Biochemist: The target is tRNA synthetase RNA-binding protein, possibly just one domain of it: MTRRESSRATGQPPSQGSGAEETVEIREGTIRLGQLLKLASLVEDGVEAAELIRHGLVKVNGEIEERRGRQLGVGDSVEVNGQRVRLVPQS

The starting nanobody, numbered sequentially rather than by an antibody scheme, is: QLQLVESGGGLVQAGGSLRLSCTASGSSYGMGWFRQGPGKEREFVAYIFVRRGITYYADSVKGRFTISRDNAKNTLYLQMNSLKSEDTAVYYCAALPDGADPGDYVWGKGTRVTVSS

Structure prediction before any mutation:
């Protein structure tokens, strides 16, 4: 879990990947879904993240995720409002 | 006490359009539309975060419904186009009051939409 300085930019903001796939770099370990959404600029704050998650508007690896504390690691993908990001290792 | 008043429901033929309105008595963090069809649980339709104006839709209505808000009038709208029989439901306006925990909505009484073939 990276409660790595929750609002600190430990990972990188999304970048365009091959084939228009966006990626977010994360440090070793995991990051909570709500923190990832803020890091990737998919939401502005924690209330927005919580609302999206509770309404089934966030998918992890293609499946609706309703837990804000869901742990994510390298290789996971998150989708909100047609925007998808894949978690990748820091380079 | 935040209060919500919906209007605009009615009977419409499949392929037709309706516009729902919901006037709020005060400010809110976000507002949305939910619906409950016959024999079904209430389900999310669309939501708007008031400050940024960012909107979200259930997959079943994307491309057909548009949520919007007139901030000066505290009025939320749902433009429903290309209506289908499965859109038949009671539509509820919901608002998240400023400072409330996520999910702690104030609800309207609902407005009925019936889509006939």
């Amino acid at each position: 879990m990276t409660r790595r300085e929750s609002s600190r930019a430990t990972g990188q903001p999304p970048s365009q990947g091959s084939g228009a796939e966006e990626t977010v770099e994360i440090r070793e370990g995991t990051i909570r879904l709500g923190q990832l959404l803020k890091l990737a600029s998919l939401v502005e704050d924690g209330v927005e993240a919580a609302e999206l998650i509770r309404h089934g508007l966030v998918k992890v690896n293609g499946e609706i995720e309703e837990r804000r504390g869901r742990q994510l690691g390298v290789g996971d993908s998150v989708e909100v409002n047609g925007q998808r990001v894949r978690l990748v290792p820091q380079s | 006490q935040l209060q919500l008043v919906e209007s605009g429901g009615g009977l419409v033929q499949a392929g037709g359009s309706l516009r729902l309105s919901c006037t709020a008595s005060g400010s809110s963090y976000g507002m949305g539309w939910f619906r409950q069809g016959p024999g079904k649980e209430r389900e999310f339709v669309a939501y708007i975060f008031v400050r940024r104006g960012i909107t979200y839709y259930a997959d079943s209505v994307k491309g057909r419904f548009t949520i919007s808000r007139d901030n000066a009038k505290n009025t939320l709208y749902l433009q429903m186009n290309s209506l289908k029989s499965e859109d038949t439901a009671v539509y509820y306006c919901a608002a998240l009051p400023d400072g409330a925990d996520p999910g702690d909505y104030v609800w309207g009484k609902g407005t009925r939409v019936t889509v006939s073939s």

Structural biologist: All structures and binding effects here are computed predictions, not measurements.

Biochemist: The first step is R51S/I54R. Binder R51 only grazes target E44, and I54 has no steady contact. Would the pair tighten or loosen the grip?

Structural biologist: Neither, the prediction suggests, so the starting design remains our baseline. The new R54 forms a salt bridge with target E48, while binder Y47 loses its hydrogen bond to target E51. Gain and loss may cancel.

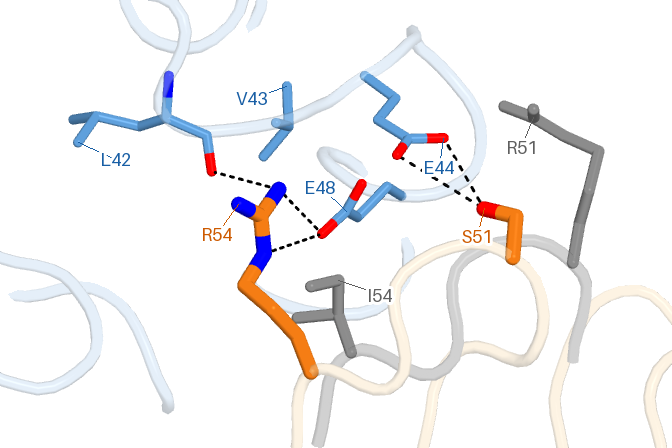
R51S/I54R near target E44 and E48, with old side chains gray, new ones orange and target residues blue. Each close-up shows one of several predicted models, with close polar atoms joined by dashes; the text goes by what most predictions agree on, which may be fewer bonds.

Biochemist: Binder T55 brushes target N81, and Y105 packs and hydrogen-bonds with target E51 and H55. Is T55D/Y105A a tighter or looser binder than the baseline?

Structural biologist: Neither; predicted affinity is about the same, and the pair is dropped. D55 still only brushes N81, A105 makes no lasting contact, and binder Y56 and G103 lose hydrogen bonds. Binder Y29 gains packing against target E48, but the contacts don't really explain why the losses cost so little.

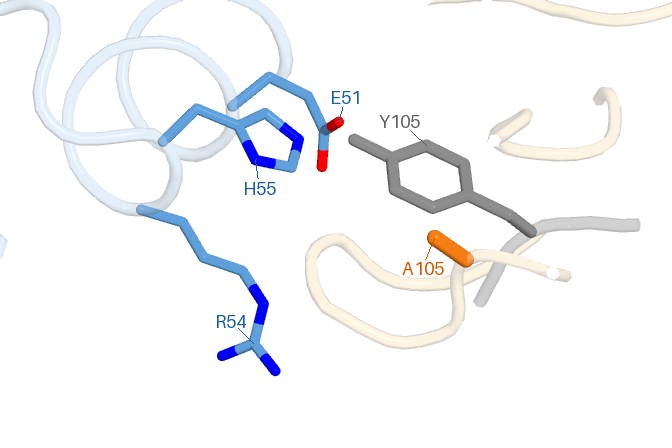
Y105A beside target E51, R54 and H55.

Biochemist: Binder P102 rests against V47 and A50 on the target helix, and R51 grazes target E44. In which direction does R51Y/P102F push binding?

Structural biologist: Steeply downward in the prediction, with no reliable pose for the complex. Phenylalanine may be too bulky for proline's place against the helix, though either change could be responsible.

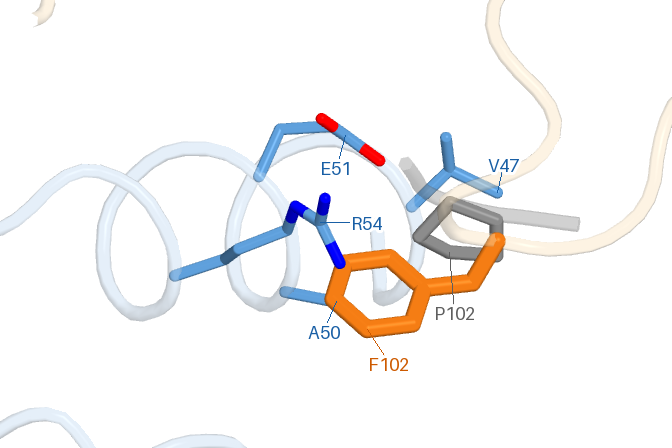
P102F with target V47, A50, E51 and R54.

Biochemist: Say we engineer in Y29K/Y47A. Binder Y29 hydrogen-bonds to target D45 and leans on V47, while binder Y47 hydrogen-bonds to target E51. Gain, loss or no real change?

Structural biologist: A predicted gain, and this becomes the baseline. K29 keeps the V47 packing and forms a salt bridge with D45, while A47 has no steady partner. Binder R51 now lies against target E44, which binder R52 releases. A positive charge plausibly suits this acidic patch, but neither change is tested alone.

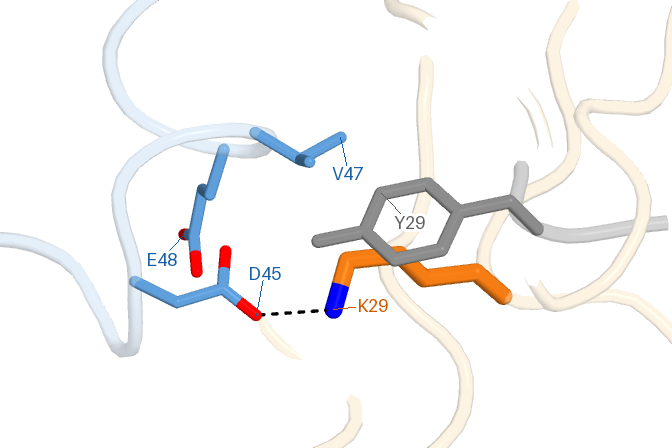
Y29K next to target D45, V47 and E48.

Biochemist: Binder P102 sits on target V47 and A50, and Y105 hydrogen-bonds to target E51 and H55. Should P102N/Y105E bind worse than the baseline?

Structural biologist: Yes, it is predicted to bind far worse. N102 contacts target A50 and E51, leaving V47, and binder K29 loses V47 too. E105 forms a salt bridge with target R54 but sits close to the negative E51. Charge repulsion and lost hydrophobic packing probably outweigh that bridge.

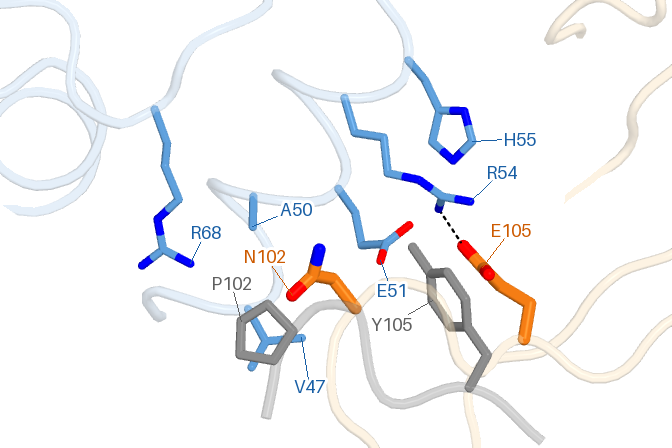
P102N/Y105E facing target V47, A50, E51, R54 and H55.

Biochemist: Binder I54 now lightly touches target N81. Would I54R alone tighten or loosen the grip?

Structural biologist: Tighten it, by prediction, so it joins the baseline. The arginine hydrogen-bonds to the backbone of target S41 and L42 and lies against V43. Binder R52 switches its salt bridge from target E48 to E44. Arginine's length and hydrogen-bond donors likely let it engage a loop that isoleucine cannot. Its earlier neutral showing comes with R51S and a different baseline, so context may matter.

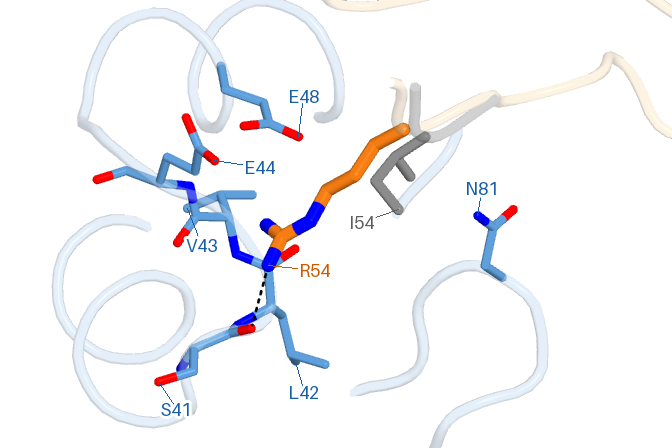
I54R alongside target S41, L42, V43 and E44.

Biochemist: Binder F49 lies across target E48 and E51, and R52 packs and forms a salt bridge with target E44. Is F49V/R52Y tighter or looser?

Structural biologist: Looser, as modelled. V49 reaches only E48, and Y52 touches E44 without pairing charges. Binder R54 trades its backbone hydrogen bonds for a bridge to E44, and K29 loses its bridge to target D45. Reduced coverage of the helix and the lost positive charge may both contribute.

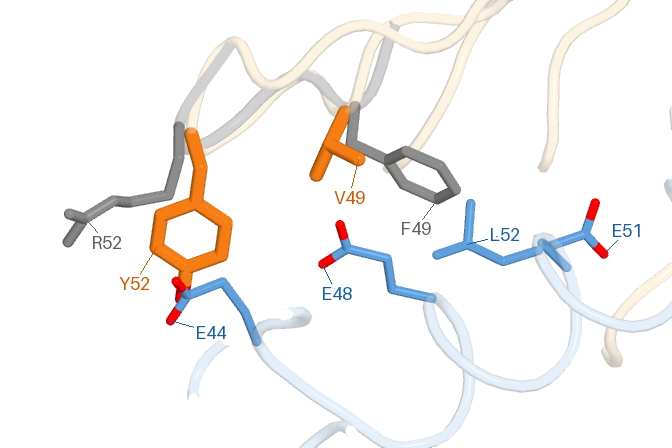
F49V/R52Y with target E44, E48, E51 and L52.

Biochemist: Binder R51 and R52 both pack against target E44 and form salt bridges with it. In which direction does R51S/R52H push binding?

Structural biologist: Nowhere much; computed binding stays put, and so does the baseline. S51 hydrogen-bonds to E44, while H52 packs against target E44 and E48 and hydrogen-bonds to the latter. Binder R54 loses its bonds to the target backbone. Neutral polar contacts seem able to stand in for these salt bridges.

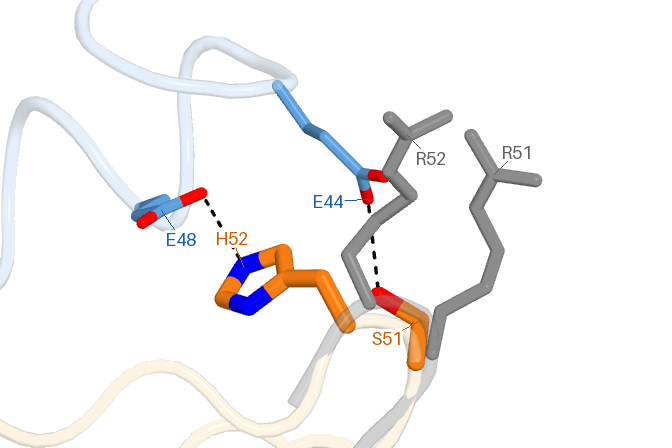
R51S/R52H near target E44 and E48.

Biochemist: Say we introduce F49T/P102D, replacing the binder's ring on target E48 and E51 and its proline on target V47 and A50. Gain, loss or no real change?

Structural biologist: A large predicted loss, with no trustworthy bound arrangement to inspect. My inference is that aspartate suits a hydrophobic patch beside E51 poorly and threonine covers less helix, but their effects can't be separated.

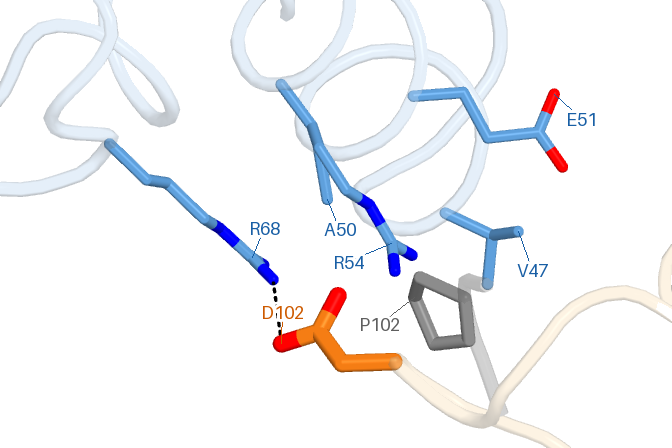
P102D beside target V47, A50, E51 and R54.

Biochemist: Binder T55 hydrogen-bonds through its backbone to target N81. Should T55Y bind worse than the baseline?

Structural biologist: Yes, it is expected to bind worse. Y55 keeps the backbone bond, but its ring gains no contact, and binder R52 loses its packing against target E44. The bulk may disturb the neighbouring loop, though the contacts give little explanation.

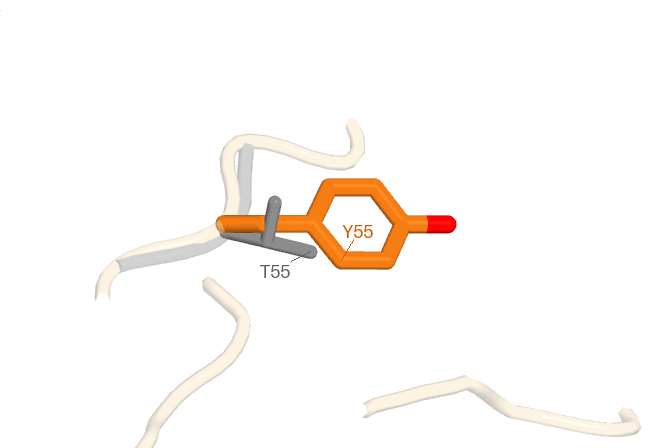
T55Y, with no target residue close enough to be drawn.

Biochemist: Binder A47 has no steady contact, and R52 packs and pairs charges with target E44. Would A47N/R52H tighten or loosen the grip?

Structural biologist: Tighten it, according to the prediction, and both changes carry forward. N47 just skims target L57. H52 packs against target E44 and E48 and hydrogen-bonds to E48. Binder Y56 picks up target V80 but loses its hydrogen bond to E48, and binder R54 loses its bond to target S41. Histidine may fit well between the glutamates, yet it gives no gain alongside R51S, so N47 or the retained R51 may matter too.

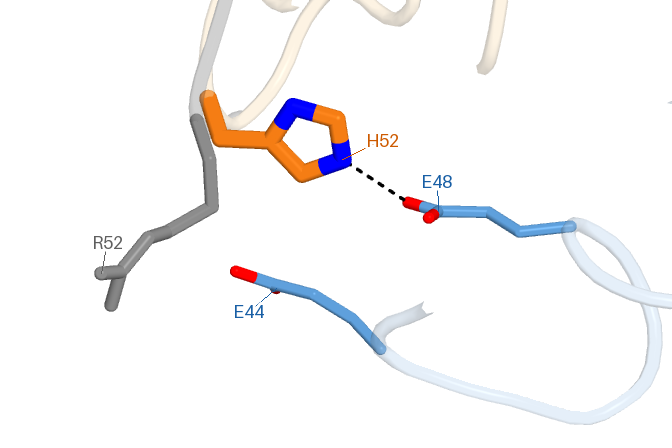
R52H with target E44 and E48.

Biochemist: Binder K29 bridges to target D45 and leans on V47, while binder N47 skims target L57. Relative to this baseline, is K29N/N47T tighter or looser?

Structural biologist: Predicted to be looser. Neither new residue holds a steady contact, and binder R51 loses its bridge to target E44, although binder R54 and Y56 gain bonds to target E48. Asparagine probably lacks the reach and charge to replace lysine, but N47T may share the blame.

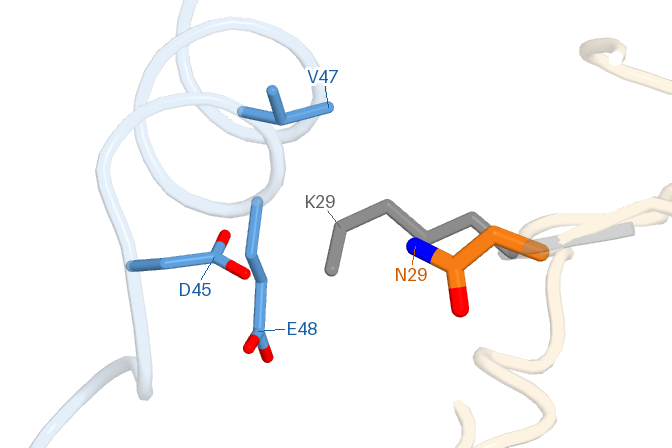
K29N near target D45, V47 and E48.

Biochemist: Binder H52 sits against target E44 and E48, and the backbone of G103 hydrogen-bonds to target E51. Which way does H52G/G103P push binding?

Structural biologist: Sharply downward, as computed, and the binder finds no convincing placement. Glycine removes the side chain that meets the glutamates, while proline has no backbone NH to donate and restricts the loop's shape. Either could undermine the interface.

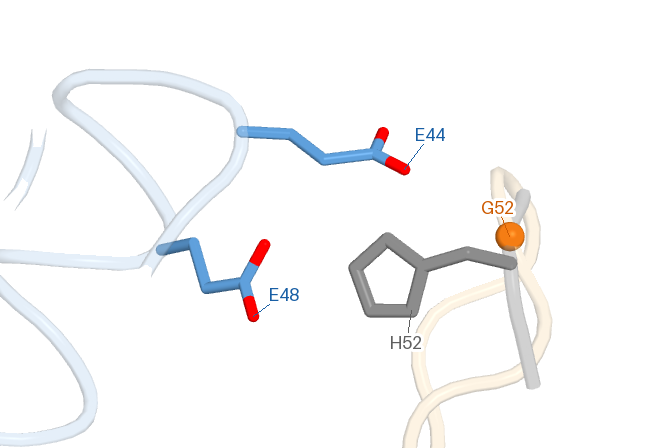
H52G next to target E44 and E48.

Biochemist: In the current baseline, binder R54 forms a salt bridge with target E44. Say we make R54G. Gain, loss or no real change?

Structural biologist: A modelled loss. G54 has no stable contact, and the other contacts are unchanged. This single change supports the idea that a long, positive side chain is useful beside that target loop, though glycine's flexibility could also cost something.

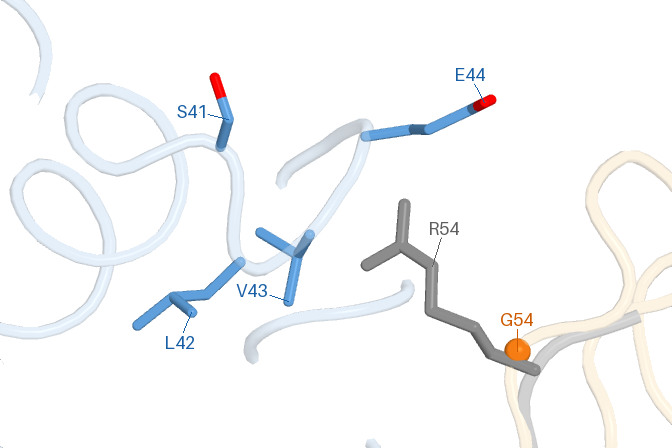
R54G facing target S41, L42, V43 and E44.

Biochemist: Binder L96 rests against target E51. Should we expect L96W to bind worse than the baseline?

Structural biologist: Yes, far worse in the prediction. W96 reaches target V47 as well as E51, but binder K29 and P102 both lose V47, and H52 loses its packing against target E48. The large ring appears to crowd out its neighbours.

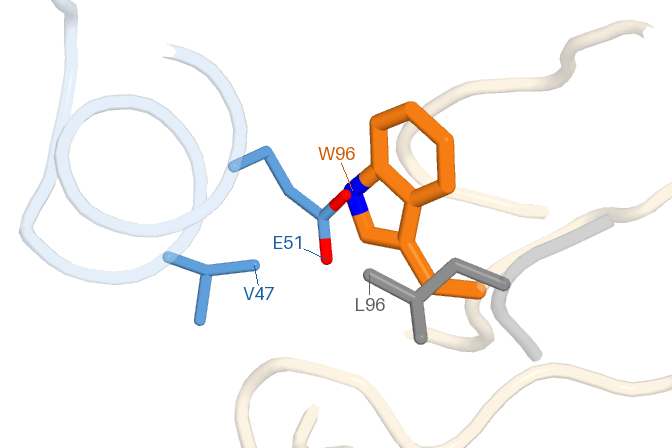
L96W with target V47 and E51.

Biochemist: Binder F49 covers target E48, E51 and L52, and G103 makes its backbone bond to target E51. Would F49E/G103F tighten or loosen the grip?

Structural biologist: Loosen it greatly, by prediction, and no dependable pose emerges. Glutamate would bring negative charge to an acidic helix face, and phenylalanine may not fit where glycine approaches so closely. Both explanations are inferences.

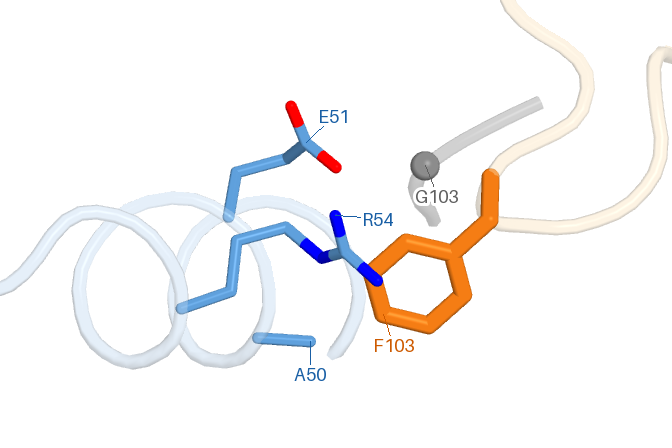
G103F laid onto the earlier design's pose, near target A50, E51 and R54.

Biochemist: Which design comes out best overall?

Structural biologist: The one carrying Y29K/Y47N/R52H/I54R relative to the start. It is predicted to bind far better than the starting nanobody, with a confidently modelled interface: QLQLVESGGGLVQAGGSLRLSCTASGSSKGMGWFRQGPGKEREFVANIFVRHGRTYYADSVKGRFTISRDNAKNTLYLQMNSLKSEDTAVYYCAALPDGADPGDYVWGKGTRVTVSS

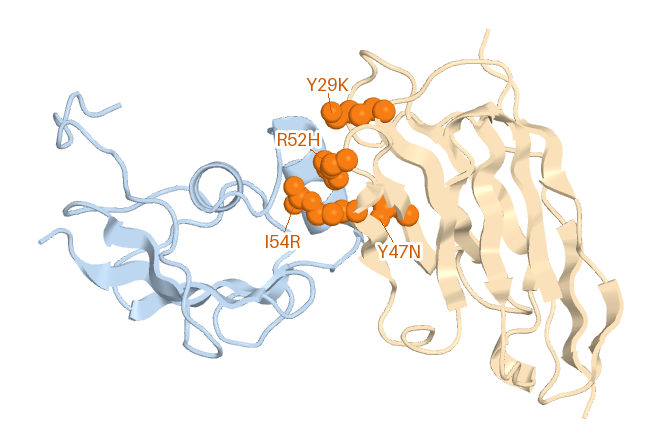
The whole final complex, with the target pale blue, the binder pale orange and side chains that differ from the start as orange spheres.

Biochemist: So what does this target want from a binder?

Structural biologist: The predictions favor positive and hydrogen-bonding side chains along its acidic stretch. On the binder, that means lysine at 29 for target D45, arginines at 51 and 54 for target E44, and histidine at 52 against target E44 and E48. Binder R54 has the clearest support, since single changes isolate it, whereas R51 can give way to serine alongside H52 at little predicted cost relative to the two arginines.

They also favor closely fitting packing on the target helix: an aromatic ring at binder 49, a moderate-sized leucine at 96, proline at 102 against target V47 and A50, and glycine at 103 with its backbone bond to target E51. Binder F34, F44 and Y56 together cover target L52, H55, L57, V80 and N81, though they are never varied. Binder Y105 engages target E51 and H55, yet alanine there is tolerated alongside T55D.

The predictions argue against tryptophan at binder 96, tyrosine at 55 and glycine at 54. With less certainty, because the changes come in pairs, they also disfavor shrinking F49, replacing P102 or G103, and placing acidic side chains near target E48 and E51.